Scientist: The target is the fructose-specific EIIA component of the Bacillus subtilis PTS system: MISVIISGHGDFPIALKESSGMIFGEENNLIAVPFFKGEGIQTLQEKYHQALKDIPEEHEVLFLVDIFGGTPYNAAASFIAEDQRMDMAAGVNLPILLEVLSLREHLALKDLLNNLKAMSQQSFQVCSEHLEKVKTANQDTREDEL

The starting binder is an antibody Fv: VH: QVQLQESGPGLVKPSETLSLTCTVSGFSFTGYAYHWVRQAPGKGLEWLGVIYADELTEYNTPFTSRLTISVDTSKNQFSLKLSSVTAADTAVYYCAREEFQGLDHWGQGTLVTVSS VL: EIVLTQSPDFQSVTPKEKVTITCRASQSVSNSLHWYQQKPDQSPKLLIKHASTLQSGIPSRFSGSGSGTDFTLTINSLEAEDAATYYCQQQYDAPFTFGQGTKLEIK

This is the structural model for those sequences.
């Protein structure tokens, strides 16, 4: 079982957790840890430490953070470096969080992260590019023969 | 190849502001943490501060009132400003990159002398 | 802040001998401890990160061990080019302090 810590700037982690509840329902082992203006990296590390106390030792832990290399990312670095049960992904959005919630009971953390890397390419889409692909596919599959 | 290069005046008068720039090349600038470290002549390494990819900073305690680290991502640069300098601020100043802890790439260092 | 104390401050060593440098933290830094080598008139170079992970391009004669408060850098067969000052640094908690350094010289 994988417990999830969502972190990021301001109310982002709280709002993302609430949004996931609308679609997936309320989930245990899903903890929002916000990083607010005026806080430093040490304050956030203390929040992570407190969140980890509520997580069973047998669980793997996935940090989902908003910005690669940002303060929430760097605050988690020592925890990740210390413990092979833990890992982190940056650039979380609602589709990615929903995928985590769907798969975490069935996959080990390493396999889950490999799935997320594949999906992340599809969680960002440009409407006009998608419409062009559909138009081109329909033209290319046109049959000229009788 | 990752490269970092410090630039700025080598001589600064007491009470003025020391200003340095580090130019980064050989990789995508964003997503890393960038540090300033100094070394007074004949002394050890002293960590000054870091700027993260969200542009938030942490400074070493003695410098919190005098030090500003900033970034200009359009130029692949980050900068140091240290105000109200004294002779005690004479040192070689290094910029460095961090990828998931550890300062894995360093500039060549630039000597800044604070003298009347 | 976390103070790192290295031992010894200075050591004169014979080539091909095993060298051990220690770093003691004033409180636990888990494995968030890194080792750097600085040769005269050069920039520091990262040797080992997270206590024991040897960095790419660093000779296998270098190794690191430890966790918590007590850490060791080992050079298993000293070469002349290893004459340098060695620093530990913790990145467990800001400020990310360095040890005072250990200078190795060749006899």
């Amino acid at each position: 079982m994988i417990s999830v810590i969502i972190s990021g700037h301001g109310d982002f982690p709280i709002a993302l957790k609430e949004s996931s509840g609308m679609i997936f329902g309320e989930e245990n082992n899903l903890i929002a840890v916000p990083f607010f203006k005026g806080e430093g990296i040490q304050t956030l590390q203390e929040k992570y430490h407190q969140a980890l106390k509520d997580i069973p030792e047998e669980h793997e832990v996935l940090f989902l953070v908003d910005i690669f290399g940002g303060t929430p990312y760097n605050a988690a670095a020592s925890f990740i470096a210390e413990d092979q049960r833990m890992d982190m992904a940056a650039g979380v959005n609602l589709p990615i969080l929903l995928e985590v919630l769907s798969l975490r009971e069935h996959l080990a953390l390493k396999d889950l992260l490999n799935n997320l890397k594949a999906m992340s390419q599809q969680s960002f889409q440009v409407c006009s590019e998608h419409l062009e692909k559909v138009k081109t596919a329909n033209q290319d599959t046109r049959e000229d023969e009788l | 190849q990752v490269q970092l290069q410090e630039s700025g005046p080598g001589l600064v008068k007491p009470s003025e502001t020391l200003s340095l720039t580090c130019t980064v090349s050989g990789f995508s600038f964003t997503g890393y943490a960038y540090h300033w470290v100094r070394q007074a002549p004949g002394k050890g390494l002293e960590w000054l501060g870091v700027i993260y990819a969200d542009e938030l900073t942490e400074y070493n305690t003695p410098f919190t009132s005098r030090l500003t680290i900033s970034v200009d991502t359009s130029k692949n640069q980050f900068s140091l400003k240290l105000s109200s300098v004294t002779a005690a601020d004479t040192a070689v100043y290094y910029c460095a990159r961090e990828e998931f802890q550890g300062l894995d790439h360093w500039g060549q260092g630039t000597l800044v002398t604070v003298s009347s | 802040e976390i103070v790192l104390t290295q031992s010894p401050d200075f050591q004169s060593v014979t080539p091909k001998e095993k060298v051990t440098i220690t770093c003691r933290a004033s409180q636990s830094v888990s494995n968030s401890l890194h080792w750097y080598q600085q040769k005269p008139d050069q920039s520091p170079k990262l040797l080992i990160k997270h206590a024991s992970t040897l960095q790419s391009g660093i000779p296998s004669r270098f190794s690191g061990s430890g966790s918590g408060t007590d850490f060791t850098l080992t050079i298993n067969s000293l070469e002349a080019e290893d004459a340098a000052t060695y620093y530990c640094q913790q990145q467990y908690d800001a400020p990310f302090t360095f040890g005072q350094g250990t200078k190795l010289e060749i006899k």

Where do the two meet?

Colleague: The structures and outcomes here are all computed predictions of binding, with nothing measured. HC and LC mark the binder's heavy and light chains, each numbered sequentially.

In CDR-H2, HC Asp54 hydrogen bonds to target His9 and Thr71, and HC Ala53 pairs backbone to backbone with target Gly69. HC Tyr52, Leu56 and Glu58 together cover target Phe35, Ile41 and Asn74. From CDR-H3, HC Phe100 rests on a target helix at Ala77 and Ile80. The light chain reaches target Ala81, Glu82 and Gln42.

Scientist: Does HC A33H/D54L favour binding or disfavour it?

Colleague: It strongly disfavours it in the prediction, and the mutant cannot be placed reliably on the target. HC Ala33 only grazes target Asn74, whereas HC Asp54 bonds to target His9 and to both the side chain and backbone of Thr71. Leucine cannot make those bonds, and histidine may crowd position 33, but this mutant cannot separate the two effects.

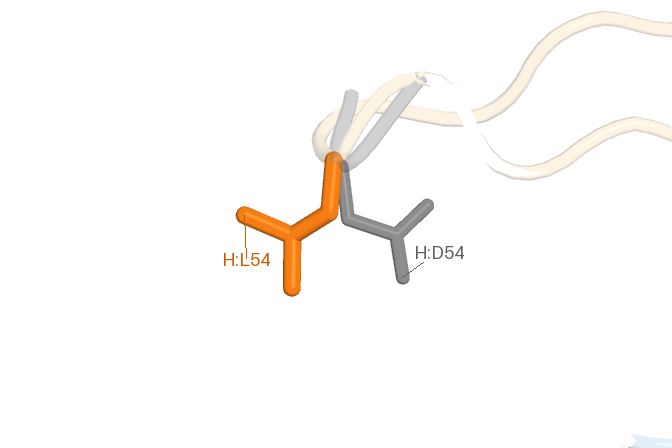
HC D54L, with the old binder laid onto the new pose, the old side chain gray and the new one orange; target residues, blue in close-ups, are too distant to appear here. Dashes in these pictures mark polar contacts in a single prediction; a bond that most other predictions lack is treated as absent in the text.

Scientist: What happens to binding when the binder carries LC Y92F?

Colleague: Predicted binding stays about level. With either ring, this CDR-L3 residue only brushes target Gln45 and Ser78, so the tyrosine hydroxyl seems to add little. The starting design remains the running best.

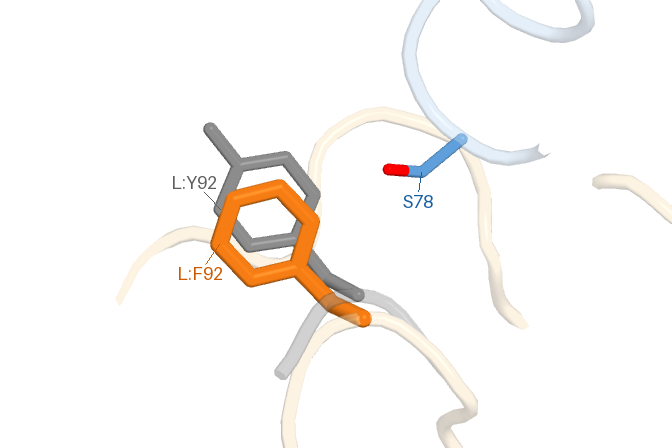
LC Y92F beside target Ser78.

Scientist: Would HC F100V hurt the binder's grip?

Colleague: Yes, it is predicted to weaken binding severely. The phenylalanine lies against target Ala77 and Ile80, and with valine no dependable binding arrangement emerges. Valine is also hydrophobic, but it is short and branched, and probably cannot span this nonpolar face of the helix.

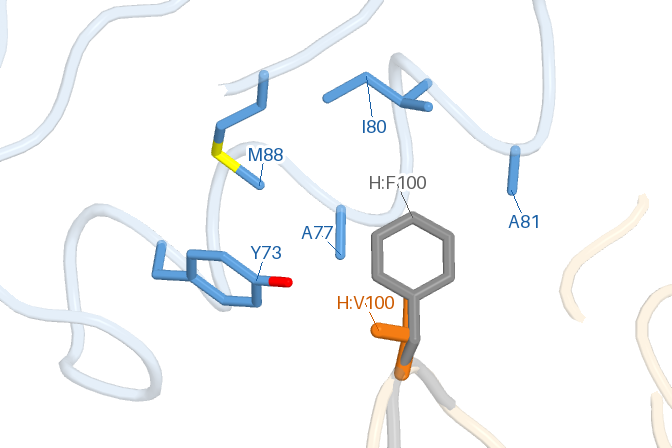
HC F100V with target Tyr73, Ala77, Ile80, Ala81 and Met88.

Scientist: How does HC L56Q rate: better binder, worse binder, or equivalent?

Colleague: A better binder by prediction, so it becomes the running best. Leucine and glutamine both lean on target Phe35, which leaves the gain unexplained by contacts. Possibly glutamine keeps that packing while its amide is more comfortable in partly wet surroundings.

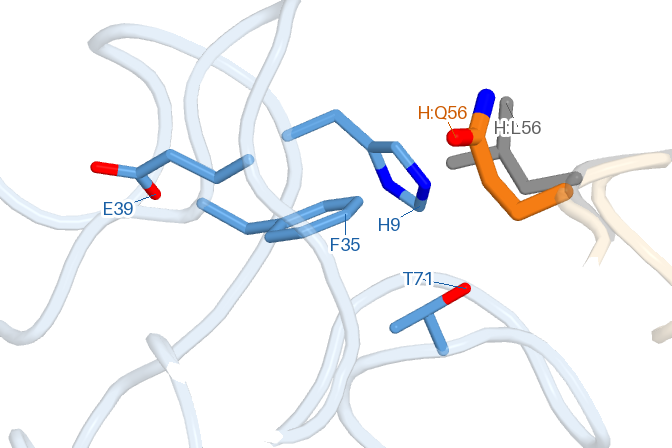
HC L56Q with target His9, Phe35, Glu39 and Thr71.

Scientist: Is HC E58L favourable for binding or unfavourable?

Colleague: Neither, the prediction suggests, and the glutamate stays. Leucine still sits against target Ile41 but gives up the hydrogen bond to its backbone. Elsewhere, packing lapses between HC Phe100 and target Ala81, and between LC Ser30 and target Glu82. The bond to Ile41 appears dispensable, at least when a nonpolar side chain covers that residue.

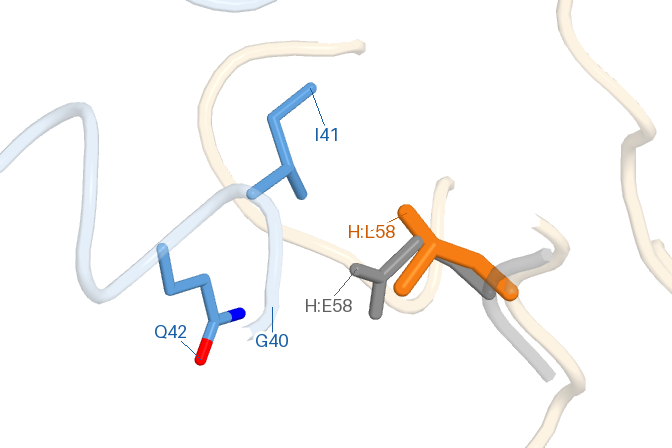
HC E58L beside target Gly40, Ile41 and Gln42.

Scientist: What becomes of binding with HC G31W?

Colleague: It is expected to deteriorate. The CDR-H1 glycine skims target Phe68 and Gly69, while tryptophan settles against Phe68. HC Glu58 and LC Tyr92 also gain packing, but HC Phe100 loses target Ile80 and Ala81. The bulky ring may shift the binder, gaining contact on the loop at the expense of more useful contact on the helix.

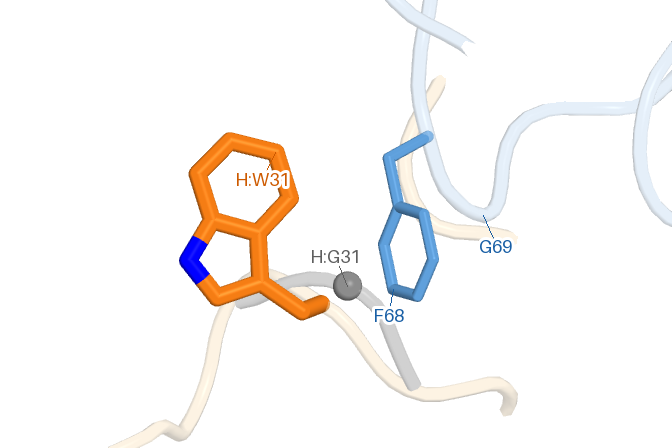
HC G31W next to target Phe68 and Gly69.

Scientist: Would the HC Q101E mutant loosen the hold on the target?

Colleague: Yes, modelled binding is far weaker. This CDR-H3 glutamine makes only glancing contact with target Ala77 and Ser78. Glutamate packs against Ser78 and bonds to its backbone, while LC Ser30 loses its packing with target Glu82. Those changes hardly explain so large a drop. One possibility is the cost of partly burying a negative charge beside a helix that already carries Glu82.

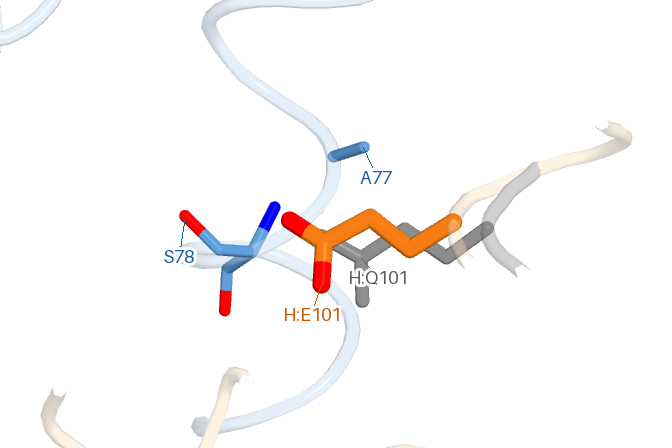
HC Q101E with target Ala77 and Ser78.

Scientist: Is HC Y52F better, worse or equivalent?

Colleague: Equivalent in the prediction, so it is not carried forward. Either ring lies against target Ile41 and Asn74. HC Thr30 picks up target Phe68, while HC Phe100 lets go of target Ala81. At position 52 the ring seems to matter more than the hydroxyl.

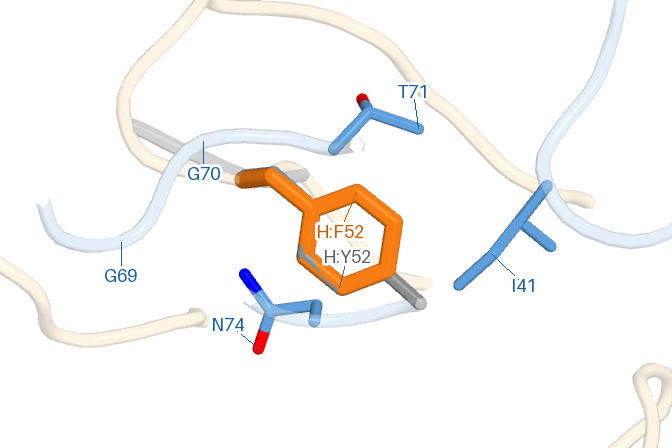
HC Y52F among target Ile41, Gly69, Gly70, Thr71 and Asn74.

Scientist: Does HC Y52R help binding or hinder it?

Colleague: It greatly hinders predicted binding. Tyrosine's seat on target Ile41 and Asn74 gives way to a complex too uncertain to read contacts from. Since phenylalanine is tolerated, this spot probably suits a flat, uncharged ring much better than a flexible, charged chain.

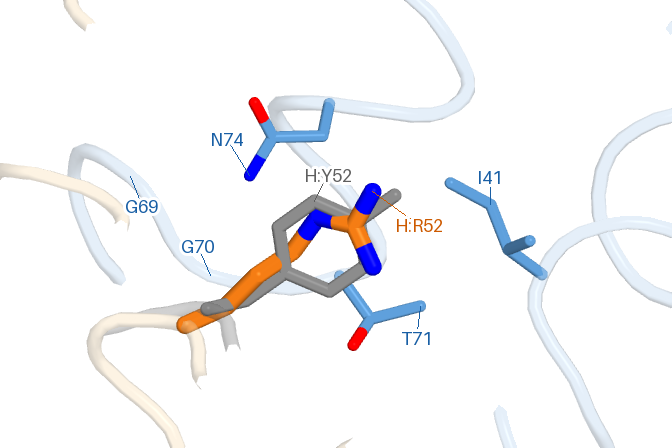
HC Y52R among target Ile41, Gly69, Gly70, Thr71 and Asn74.

Scientist: How does binding respond to HC Q101N?

Colleague: It is predicted to deteriorate. Asparagine grazes target Ala77 and Ser78 just as glutamine does, but HC Phe100 comes away from target Ile80 and Ala81, and LC Ser30 no longer packs against target Glu82. Shortening the side chain may unsettle the neighbouring ring. Taken with the glutamate mutant, this suggests that both glutamine's length and its neutrality count.

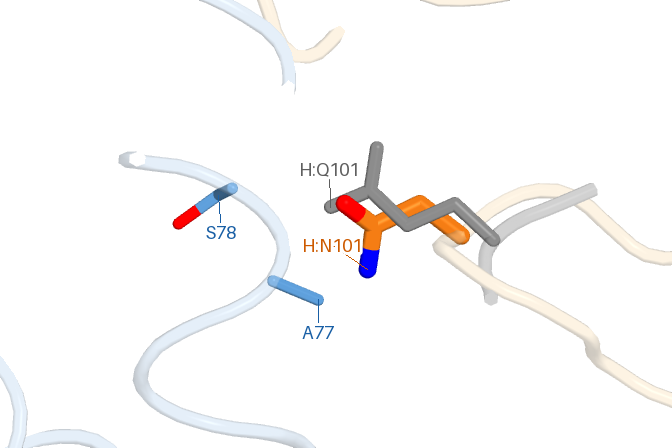
HC Q101N with target Ala77 and Ser78.

Scientist: Would LC S30L/N31R hurt the grip?

Colleague: No, it improves the predicted grip, and both mutations join HC L56Q in the running best. In CDR-L1, Ser30 had hydrogen bonded to target Glu82, and Asn31 to the backbone of target Ala81. Those bonds go, but leucine packs against target Ser78 as well as Glu82, and arginine keeps position 31 against Glu82. LC Tyr92 gains packing with Ser78, while HC Phe100 loses Ala81. Broader packing and a positive charge near the glutamate could each help, though neither mutation can be credited alone.

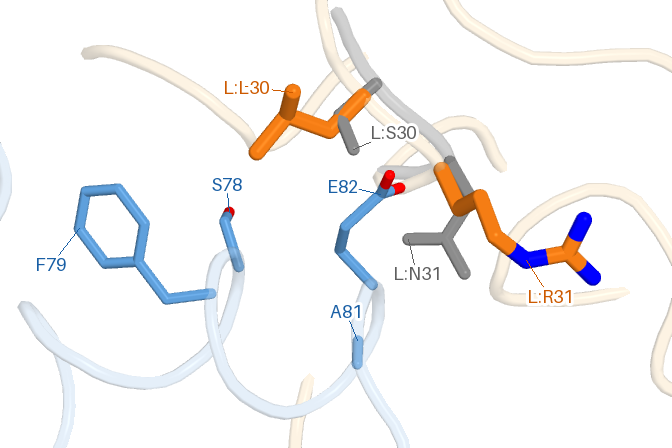
LC S30L/N31R with target Ser78, Phe79, Ala81 and Glu82.

Scientist: Evaluate LC D93N: better binder, worse binder, or equivalent?

Colleague: A slightly better binder, as computed, and the new running best. The aspartate hydrogen bonds to target Gln42, whereas asparagine simply rests against it. Losing a bond does not explain a gain, but a neutral amide may be a little easier to shield from water.

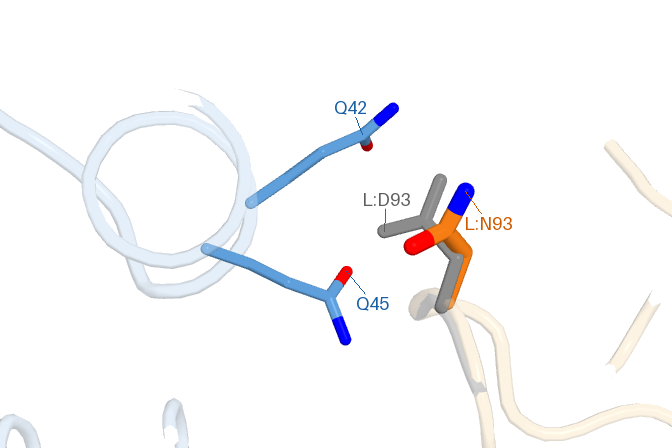
LC D93N near target Gln42 and Gln45.

Scientist: Does LC S32Q/Y92T favour binding or disfavour it?

Colleague: It disfavours it in the model. LC Ser32 bonds to target Ser78, and glutamine extends that to the Ser78 backbone and target Glu82. Threonine loses LC Tyr92's backbone bond to target Gln45 and its packing with Ser78. Some contacts form elsewhere, but HC Phe100 loses target Tyr73, and HC Gln101 loses the hold it now has on target Ala77 and Ser78. Disturbing CDR-H3 may outweigh the new bonds, and either mutation could be responsible.

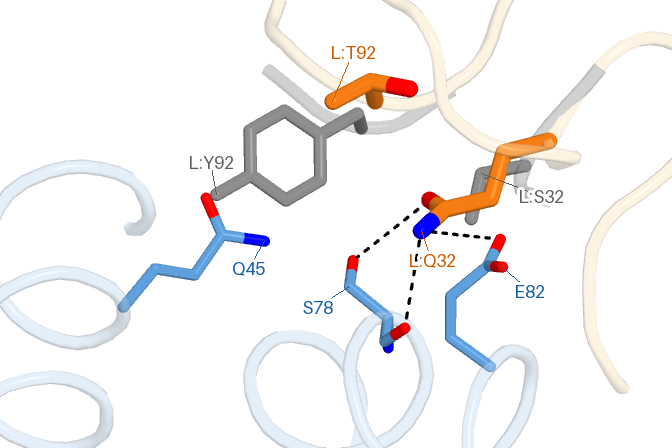
LC S32Q/Y92T with target Gln45, Ser78 and Glu82.

Scientist: What happens when the binder carries LC Q91H?

Colleague: Predicted binding slips slightly. The backbone of LC Gln91 hydrogen bonds to target Ser78, which the histidine hardly reaches, and HC Phe100 loses target Tyr73. Because the lost bond comes from the backbone, the side chain probably acts indirectly, through the way CDR-L3 sits.

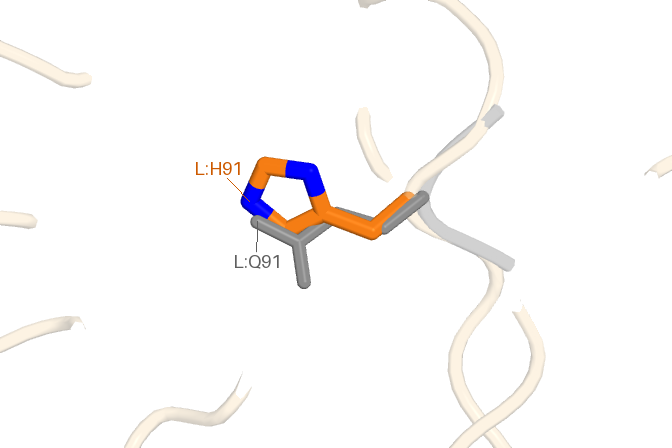
LC Q91H, with no target residue near enough to be drawn.

Scientist: Would LC Y92G weaken the binder's hold?

Colleague: No, binding is expected to hold steady, and the running best is unchanged. Glycine gives up the packing with target Ser78 but keeps the backbone bond to target Gln45. LC Ala94 gains a backbone bond and packing with target Gln42. That may offset the bonds lost from HC Gln101 and LC Ser32 to target Ser78, and from LC Arg31 to target Glu82. The ring appears optional.

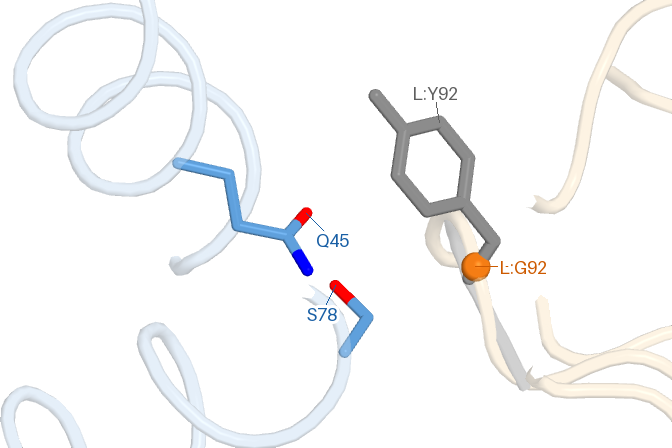
LC Y92G beside target Gln45 and Ser78.

Scientist: Does HC D54S make a better binder, a worse one, or an equivalent one?

Colleague: A far worse one by prediction, with no trustworthy placement on the target. Serine can hydrogen bond, but it is shorter than aspartate and uncharged, so it probably cannot bridge target His9 and Thr71. Here the position changes alone, which points to a need for the carboxylate.

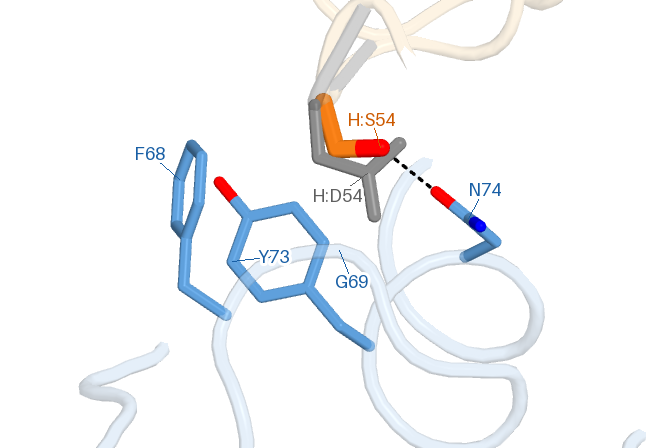
HC D54S, with the old binder laid onto the new pose, near target Phe68, Gly69, Tyr73 and Asn74.

Scientist: Is binding favoured or disfavoured by HC D54S/LC Y92K?

Colleague: Heavily disfavoured, according to the prediction. The modelled complex is again too uncertain to say what replaces the aspartate's bonds or the tyrosine's contacts with target Gln45 and Ser78. HC D54S alone produces such a drop, so all we learn about the lysine is that it does not rescue it.

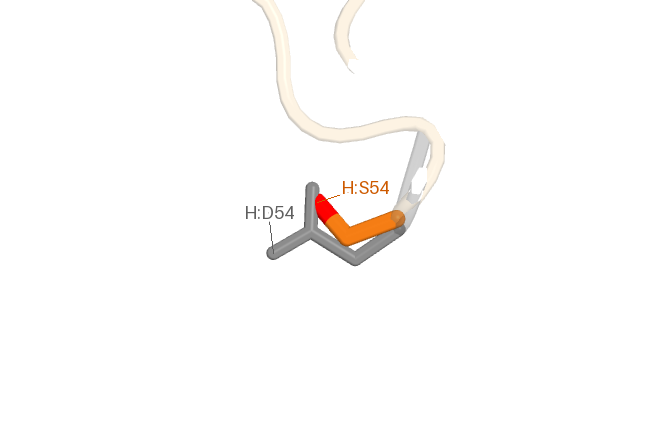
HC D54S in the double mutant, with the old binder laid onto the new pose and no target residue close enough to draw.

Scientist: Would LC S32H hurt the grip on the target?

Colleague: Yes, predicted binding weakens sharply. Where serine simply bonds to target Ser78, histidine bonds to the Ser78 backbone and target Glu82 and presses against both residues. Other contacts appear too, yet HC Phe100 loses target Tyr73, and HC Gln101 loses its packing with target Ala77 and its bond to Ser78. The same losses accompany LC S32Q/Y92T, suggesting that a larger residue here competes with CDR-H3 for room on the helix.

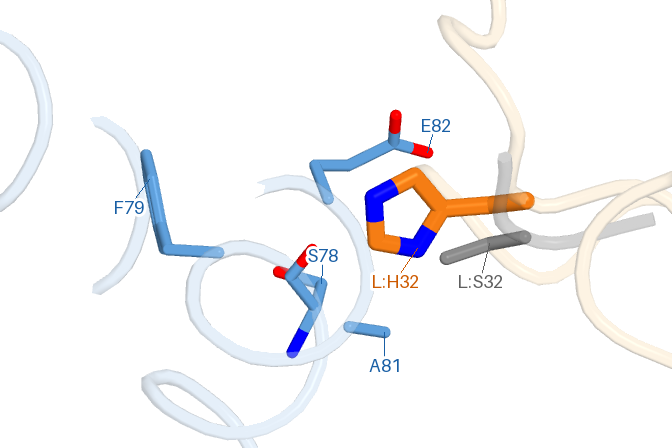
LC S32H with target Ser78, Phe79, Ala81 and Glu82.

Scientist: Which design comes out best overall?

Colleague: The one carrying HC L56Q and LC S30L/N31R/D93N. It is predicted to bind far better than the start, and its interface is modelled with confidence: VH: QVQLQESGPGLVKPSETLSLTCTVSGFSFTGYAYHWVRQAPGKGLEWLGVIYADEQTEYNTPFTSRLTISVDTSKNQFSLKLSSVTAADTAVYYCAREEFQGLDHWGQGTLVTVSS VL: EIVLTQSPDFQSVTPKEKVTITCRASQSVLRSLHWYQQKPDQSPKLLIKHASTLQSGIPSRFSGSGSGTDFTLTINSLEAEDAATYYCQQQYNAPFTFGQGTKLEIK

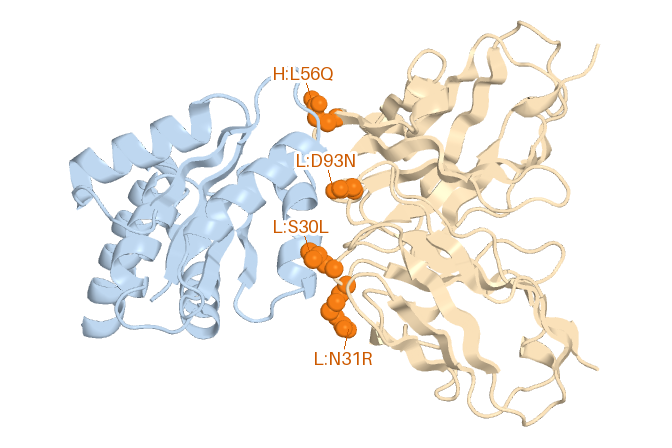
The whole final complex, with the target pale blue, the binder pale orange and the side chains that differ from the start as orange spheres.

Scientist: So what does this target want from a binder?

Colleague: The predictions favour an interface carried by the heavy chain: aspartate at HC 54 for target His9 and Thr71, an aromatic ring at HC 52 for target Ile41 and Asn74, and phenylalanine at HC 100 across target Tyr73, Ala77 and Ile80. Around target Ser78, they prefer glutamine at HC 101, a small serine at LC 32 and, mildly, glutamine at LC 91.

The predicted gains come from glutamine at HC 56, the leucine and arginine pair at LC 30 and 31 beside target Glu82, and, slightly, neutral asparagine at LC 93. HC 58 tolerates leucine, and LC 92 accepts phenylalanine or glycine.

The predictions argue against shrinking HC 54, 100 or 101, putting arginine at HC 52 or glutamate at HC 101, and adding bulk at HC 31 or LC 32. Extra contacts can accompany weaker predicted binding, so each is best weighed against what it displaces, especially where CDR-H3 meets the helix.